# Substitutions in a minibinder against a cytochrome P460 domain-containing protein

The target was a cytochrome P460 domain-containing protein from Cystobacterineae.

Target sequence: MTPRPLLLSLLLAAACGPSSSVDEGLGVVQELDTSEQGITAFVRSGDYKSWLAEPTVHDTRAPHGSKVRVFFNDLVVRSLRDGNATHPVGSILVKELFEDDGKTLRGHALDVKVTDGAGKDTWIFYEGFGPDYSNNYYGRAHSACHSCHSDGKDYVTTPLP

Starting binder sequence: MKTKNPEVDKMFDILEKAYEDMKAAGHSNDEIADHLEDLVEQSPLKDEELVIHFFDDIVNSMV

In silico complex, binder last:
Amino acid sequence: MTPRPLLLSLLLAAACGPSSSVDEGLGVVQELDTSEQGITAFVRSGDYKSWLAEPTVHDTRAPHGSKVRVFFNDLVVRSLRDGNATHPVGSILVKELFEDDGKTLRGHALDVKVTDGAGKDTWIFYEGFGPDYSNNYYGRAHSACHSCHSDGKDYVTTPLP
Amino acid sequence: MKTKNPEVDKMFDILEKAYEDMKAAGHSNDEIADHLEDLVEQSPLKDEELVIHFFDDIVNSMV
């Protein structure tokens, strides 16, 4: 028995390429790396916690809904105060997702505006759940645009506090 | 939208298409929410956390 058979398992090229991930990130937008990994690192860092935030954790309309608290970056805040129908590139919202106790953080959602316009495909949407955030979804909507973008809210439905 | 589970990705596509089709057909938000809930409950993925939260996100996005 030779020690070389063990080295062959390290040479298998099966580690590369099968993830034909379409890179839906647009690089860095408003100092955020918009890749899946970049957004995961950002929400786990807690750097958004200095942003304007809803005053309390609260319920949502959804039947299974987590309790939530929304944070708004400066671009979103100014855009909402100005009454803009669409928000500028670099607008970011972070939503903290809590268990029913309203205190145990279970995950994050993040929306980032990555192109100008009103369609859902102008945003990247992310949602991830702890402890390691490997259980997530990420990407731009492929849009069926006619039904979703004309509400005058450009997918920001949470009012400023 | 992409996850690490292609069966969840398929379920996301089903839910998004149903939402878009019903919205284009002029159904109310309540009718859409009820139909999407039925689709989730009929799925073997009904207990998947990402499926539940994606459905909830659609409901929360409706105005």

All structures and binding outcomes here were computed rather than measured, so each is a prediction.

## 1. H53S, D57E and N60D

The sequence containing H53S, D57E and N60D was predicted to bind more tightly than the starting design. All three lay in helix 3. S53 kept the histidine's contact with target F129 and added a hydrogen bond to target E127. E57 gave up a hydrogen bond to target Y137 for a salt bridge with target K95, although it remained near the like-charged E127. D60 also paired with K95, while losing hydrogen bonds to target T60 and A62.

Placing acidic groups around that lysine plausibly helped, but the pose also shifted and no substitution was tested alone. This variant became the incumbent, the design to beat.

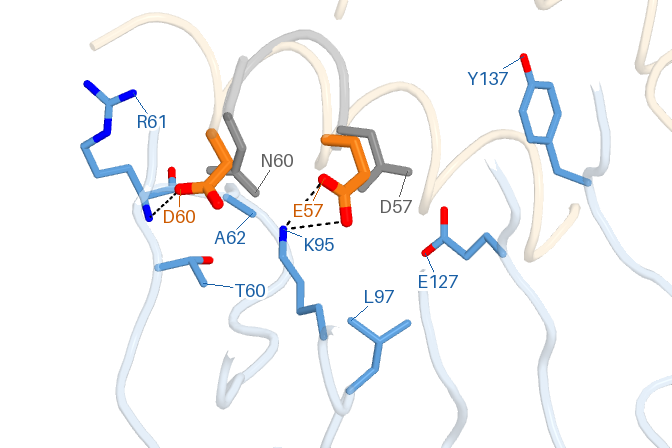
N60D and D57E, with old side chains in gray, new ones in orange and target residues, including T60, K95 and E127, in blue. Here and below, any dashes link polar atoms that lie close in one sampled model; only those that persist from model to model count as bonds in the text.

## 2. Q42N

For the Q42N variant, binding was expected to be on par with the incumbent's. Neither the glutamine nor the shorter asparagine at this helix 2 position made lasting contact with the target, which probably explains why exchanging the amides mattered so little. The substitution was not kept.

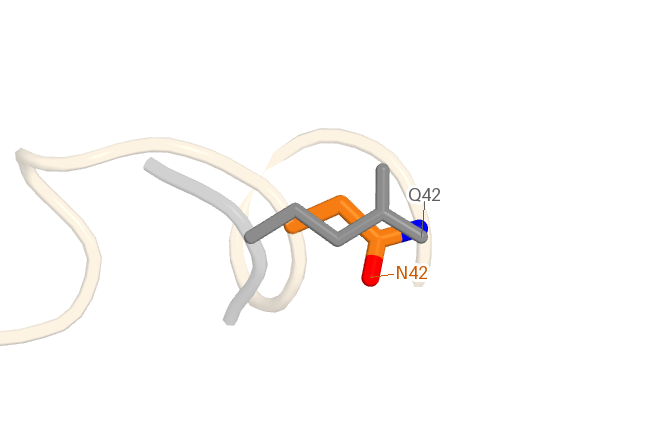
Q42N, with no target residue near enough to be drawn.

## 3. K23N, E49I, L50F and D56T

Together, K23N, E49I, L50F and D56T seemed to hurt predicted binding badly. In the incumbent's helix 3, E49 had formed a salt bridge with target R106, L50 had rested against target F129, N135 and N136, and D56 had hydrogen-bonded to target H64. K23, in helix 1, had no regular partner.

The variant could not be placed reliably on the target, so its contacts were unknown. Removing the carboxylates or enlarging the leucine could each have contributed. The incumbent stood.

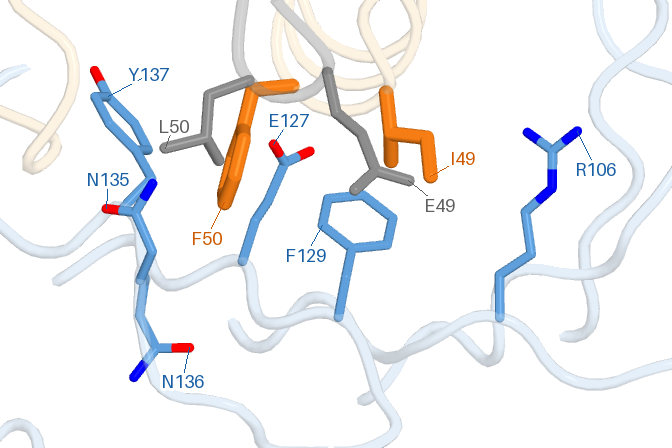
L50F and E49I near target R106, F129, N135 and N136.

## 4. A24K, S53R, E57D and D60N

A24K, S53R, E57D and D60N probably left the binder holding the target far less tightly, according to the prediction. No trustworthy pose emerged. Binder positions 57 and 60 reverted to their starting residues, removing the side chains that had paired with target K95, while a long arginine replaced the serine beside target E127 and F129. A24, in helix 1, had made no consistent contact.

Because the starting design had formed an interface with D57 and N60, crowding by R53 was a reasonable but unproven suspect. Nothing was carried forward.

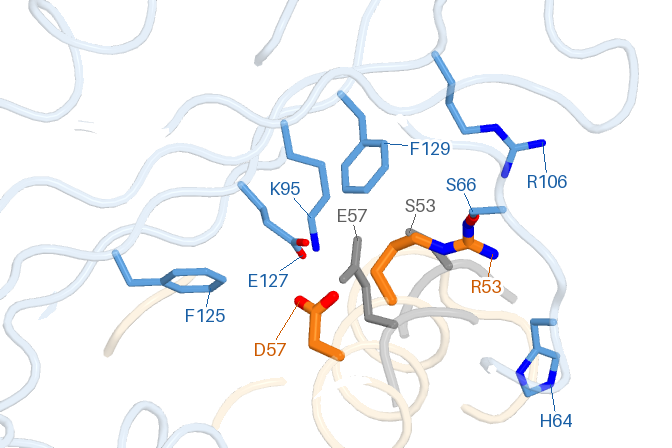
S53R and E57D among target K95, R106, E127 and F129.

## 5. E49T

The sequence containing E49T bound with about unchanged tightness in the model. Threonine preserved this helix 3 position's contact with target F129 but lost the salt bridge to target R106. The pose shifted, and binder E16 lost its bridge to target K120 too.

These charge pairs apparently contributed little overall, as often happens when water competes for them, though new contacts elsewhere may have compensated. The incumbent retained E49.

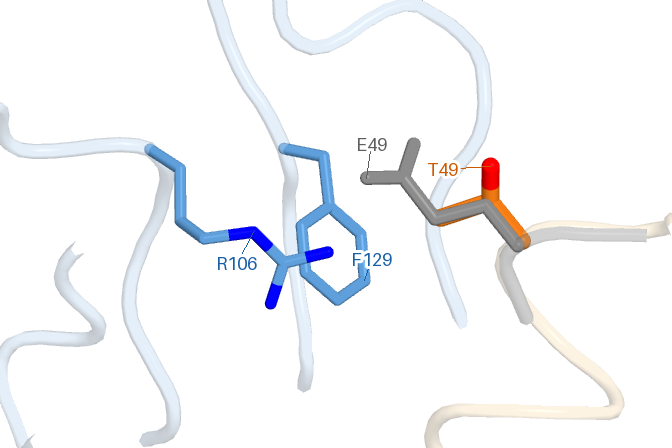
E49T beside target R106 and F129.

## 6. M1F, S53K, D56T and M62W

For the variant with M1F, S53K, D56T and M62W, expected binding was far weaker than the incumbent's. Near the binder's ends, M1 and M62 had only grazed target Y138 and R61, respectively. In helix 3, S53 had hydrogen-bonded to target E127, and D56 to target H64.

With no dependable pose, the cause remained open, although a long basic residue at 53 and threonine at 56 had each appeared in an earlier large loss. The variant was dropped.

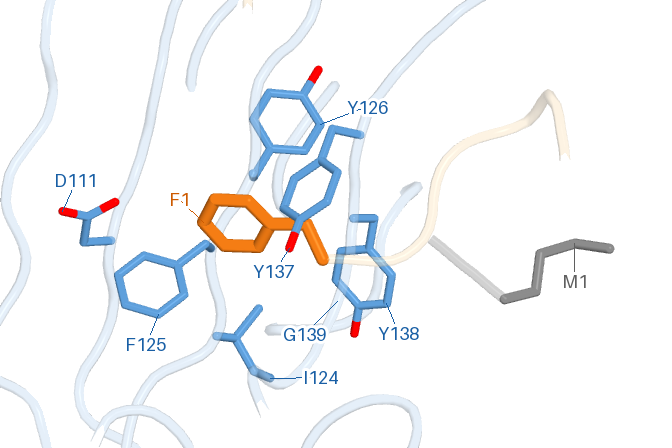
M1F near target F125, Y137 and Y138, with the variant laid onto the earlier design's pose.

## 7. F12K, I52M and S61N

The combination of F12K, I52M and S61N appeared to hurt modelled binding. In helix 1, K12 still reached target Y137, but it replaced an aromatic ring with a positive charge near target K120. In helix 3, M52 maintained contact with target H64, and N61 gained a hydrogen bond to target T157.

Repulsion and poorer packing at position 12 offered the likeliest explanation, apparently outweighing the added contacts. The incumbent was unchanged.

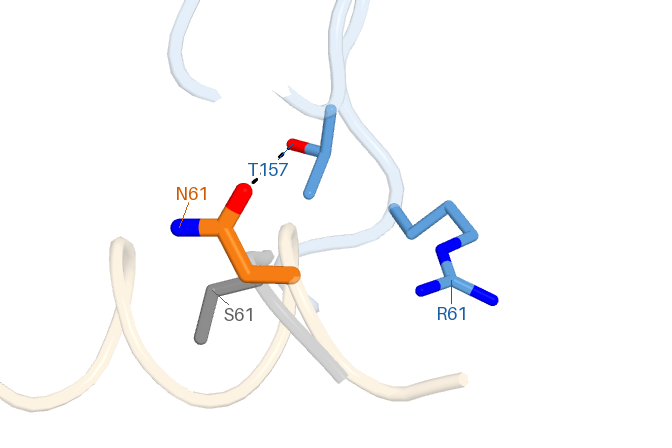
S61N with target R61 and T157.

## 8. T3S, D34A, D38E and E49T

By the prediction, T3S, D34A, D38E and E49T left the binder gripping the target much more tightly. In the N-terminal loop, S3 only brushed target Y137, where threonine had sat against it, while binder M1 gained contacts with target F125, Y137 and G139. Positions 34 and 38, in helix 2, had no persistent target contact before or after. T49 again kept target F129 and lost the bridge to R106.

E49T alone had been neutral, so the gain presumably needed at least one of the others. Serine may have let M1 settle, and alanine and glutamate both favor helices more than aspartate does, but neither idea was isolated. All four substitutions passed into the new incumbent.

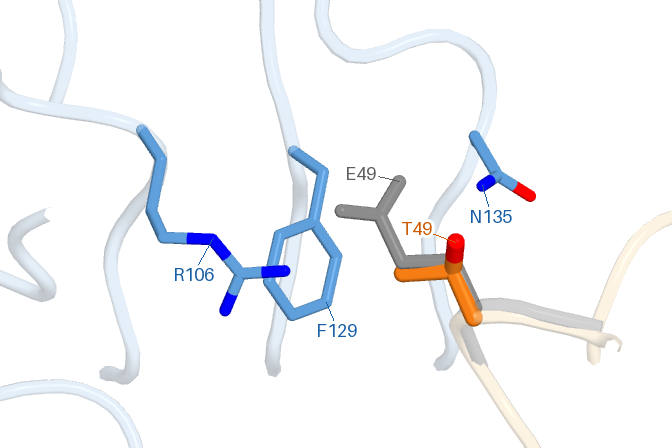
E49T near target R106, F129 and N135.

## 9. E20V, E37R and D56A

The sequence containing E20V, E37R and D56A was computed to bind much more loosely. Binder D56 had hydrogen-bonded to target H64 and the backbone of G65; alanine's methyl group could do neither and only skimmed that loop. In the shifted pose, V20 in helix 1 met target C145 instead of C148, and R37 in helix 2 leaned on target P63, which binder F55 no longer contacted.

Losing the aspartate's hydrogen bonds was a plausible cause, though the arginine may also have displaced F55. The variant was set aside.

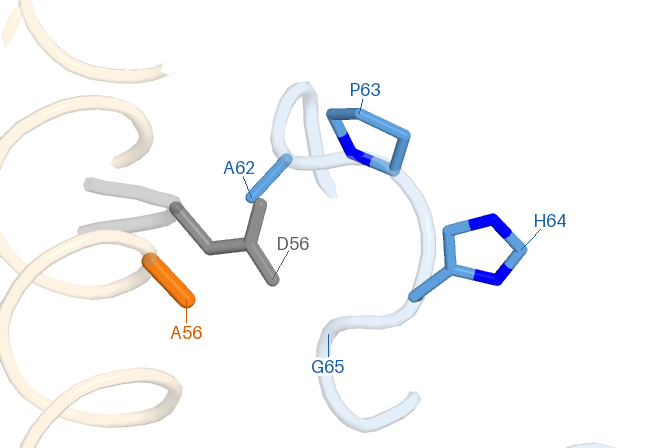
D56A against target A62, P63, H64 and G65.

## 10. M1W, K4S and D56Y

With M1W, K4S and D56Y, binding was expected to fall far below the incumbent's. Binder M1 had nestled against target F125 and the stretch from Y137 to A141, loop residue K4 had paired with target E36, and D56 had engaged the target's H64 loop.

The new pose was too uncertain to interpret. Large rings may have fitted poorly where a flexible methionine and a compact aspartate had been. None of the substitutions was retained.

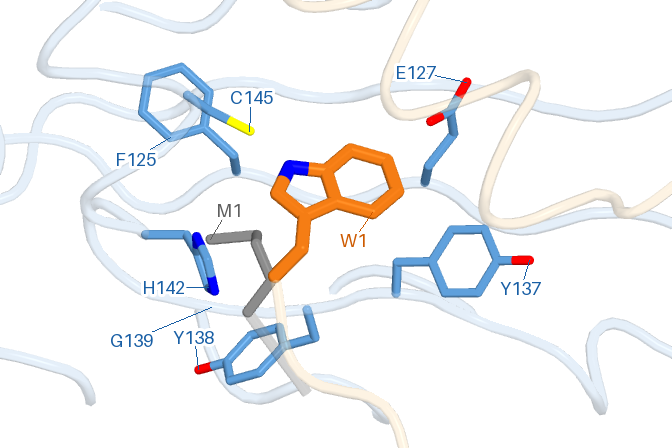
M1W near target F125, Y137, Y138 and G139.

## 11. E20V, E57F and V59W

E20V, E57F and V59W together seemed very damaging to predicted binding. Binder E20 had touched target C148, E57 had bridged to target K95, and V59, also in helix 3, had lain against target A62 and P63.

No credible arrangement was obtained. Phenylalanine could not supply the salt bridge, and tryptophan may have been too large for the valine's place, but their effects could not be separated. The incumbent remained.

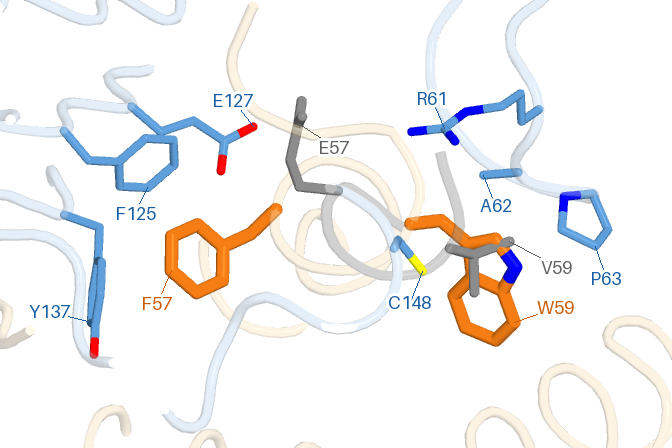
E57F and V59W near target A62, P63, E127 and Y137.

## 12. L50F

L50F probably left the binder far more weakly attached, as modelled. The phenylalanine retained leucine's neighbors, target F129, N135 and N136, and also reached E127 and Y137. However, the pose moved: binder F54 lost target Y137, and binder M1 lost target G139 and R140.

This lone substitution showed that a side chain could touch more of the target while worsening the design, perhaps by wedging its neighbors out of position. Leucine stayed.

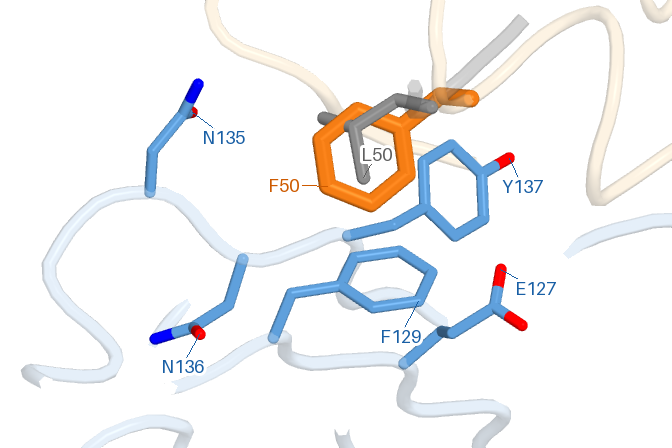
L50F among target E127, F129, N135, N136 and Y137.

## 13. D13T, F54I and F55Q

The sequence containing D13T, F54I and F55Q was predicted to hold the target far more loosely. In helix 3, I54 still met target Y137, while Q55 kept target P63 but lost H64. Position 13, in helix 1, had no stable target contact in either form.

The phenylalanines probably offered broad surfaces to the target's rings that isoleucine and polar glutamine could not match, and they may also have supported the binder's fold. The variant was not adopted.

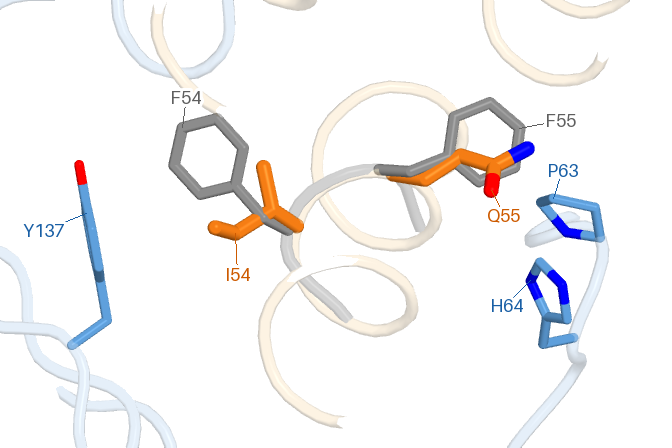
F55Q and F54I with target P63, H64 and Y137.

## 14. M1Y, K2T, E16M and E20W

For the variant with M1Y, K2T, E16M and E20W, computed binding was much weaker than the incumbent's. Y1 kept part of methionine's patch but lost target Y138 and R140. T2 preserved the hydrogen bond to target Y138, which ran between backbones. In helix 1, M16 lost a hydrogen bond to target S143, and W20 lay against target C145, H146 and S147 rather than C148.

A poorer fit at position 1 or the loss of helix 1's acidic groups might have been responsible. The incumbent held.

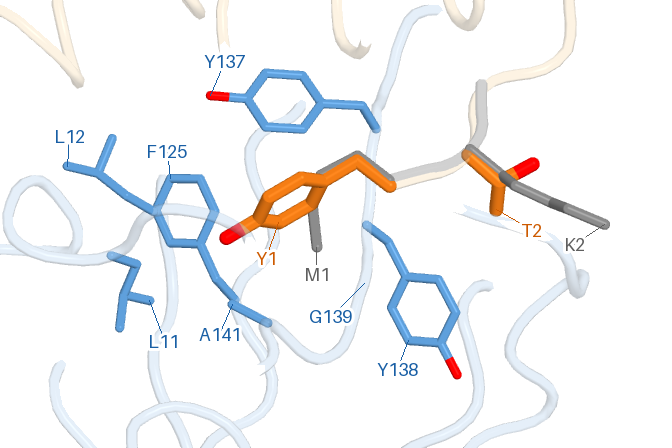
M1Y and K2T near target F125, Y137 and Y138, with the old binder laid onto the new pose.

## 15. E37L

E37L seemed to help predicted binding. Both glutamate and leucine at this helix 2 position made only glancing contact with target H64, and elsewhere binder D60 lost a hydrogen bond to the backbone of target R61.

The contacts did not explain the gain. Leucine might have steadied the helix or removed a poorly accommodated charge at the interface's edge. This variant became the incumbent.

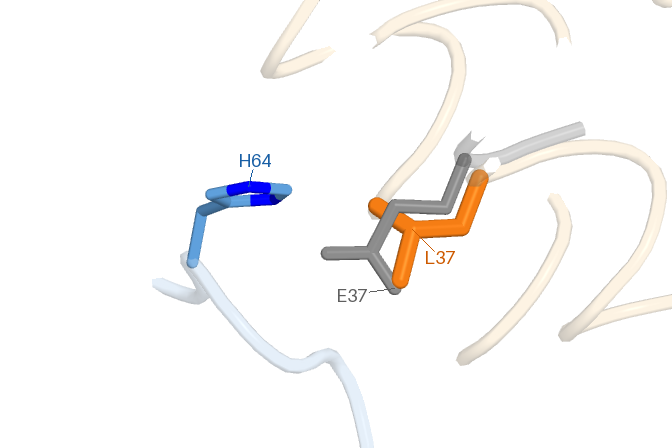
E37L beside target H64.

## 16. K4L, E16H, F55Y and E57D

In the prediction, K4L, E16H, F55Y and E57D left the binder much less tightly bound. In the incumbent, K4 had hydrogen-bonded to the backbone of target S134, E16 had paired with target K120, F55 had covered target P63 and H64, and E57 had paired with target K95.

The variant's placement was unreliable. Aspartate may have been too short to reach K95, consistent with the starting design's lack of that bridge, but any of the four could have mattered. They were discarded.

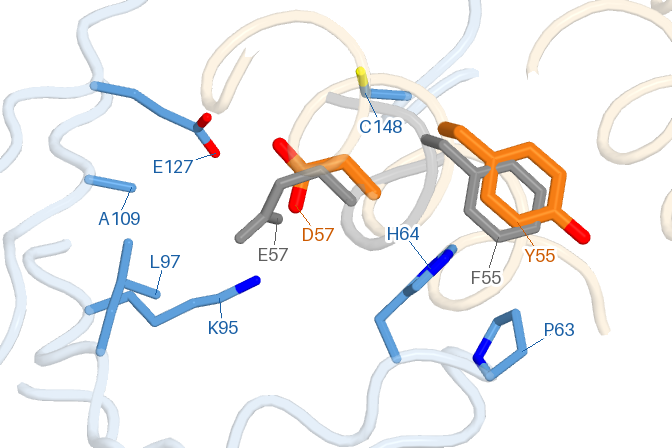
E57D and F55Y near target P63, H64, K95 and E127.

## The resulting design and the target's preferences

The best design was variant 15, predicted to bind far more tightly than the start. It carried T3S, D34A, E37L, D38E, E49T, H53S, D57E and N60D.

Final binder sequence: MKSKNPEVDKMFDILEKAYEDMKAAGHSNDEIAAHLLELVEQSPLKDETLVISFFDEIVDSMV

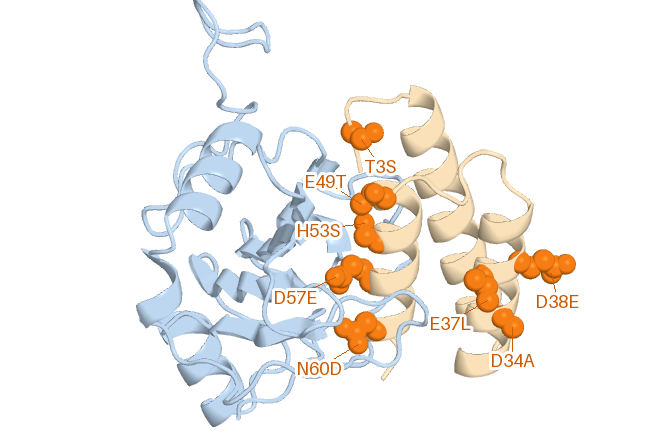
The whole final complex, with the target in pale blue, the binder in pale orange and side chains that differ from the start as orange spheres.

The predictions favored an interface carried by binder helix 3. Its polar side used D56 to hydrogen-bond with target H64 and G65, and E57 and D60 to pair with target K95. Its packing came from leucine at 50 and a small serine at 53 against target F129, and from phenylalanines at 54, against target Y137, and 55, against target P63 and H64. Outside that helix, the favored binder had a flexible M1 by target F125, a backbone hydrogen bond from position 2 to target Y138, an aromatic F12 and an acidic E16 near target K120. Leucine was preferred to glutamate at binder position 37, whereas the charge at 49 was dispensable.

The predictions argued most directly against phenylalanine at binder position 50. On the less certain evidence of combined substitutions, they also disfavored replacing D56 or E57, long basic residues at 53, aromatic residues at 1, lysine at 12 and loss of the rings at 54 and 55.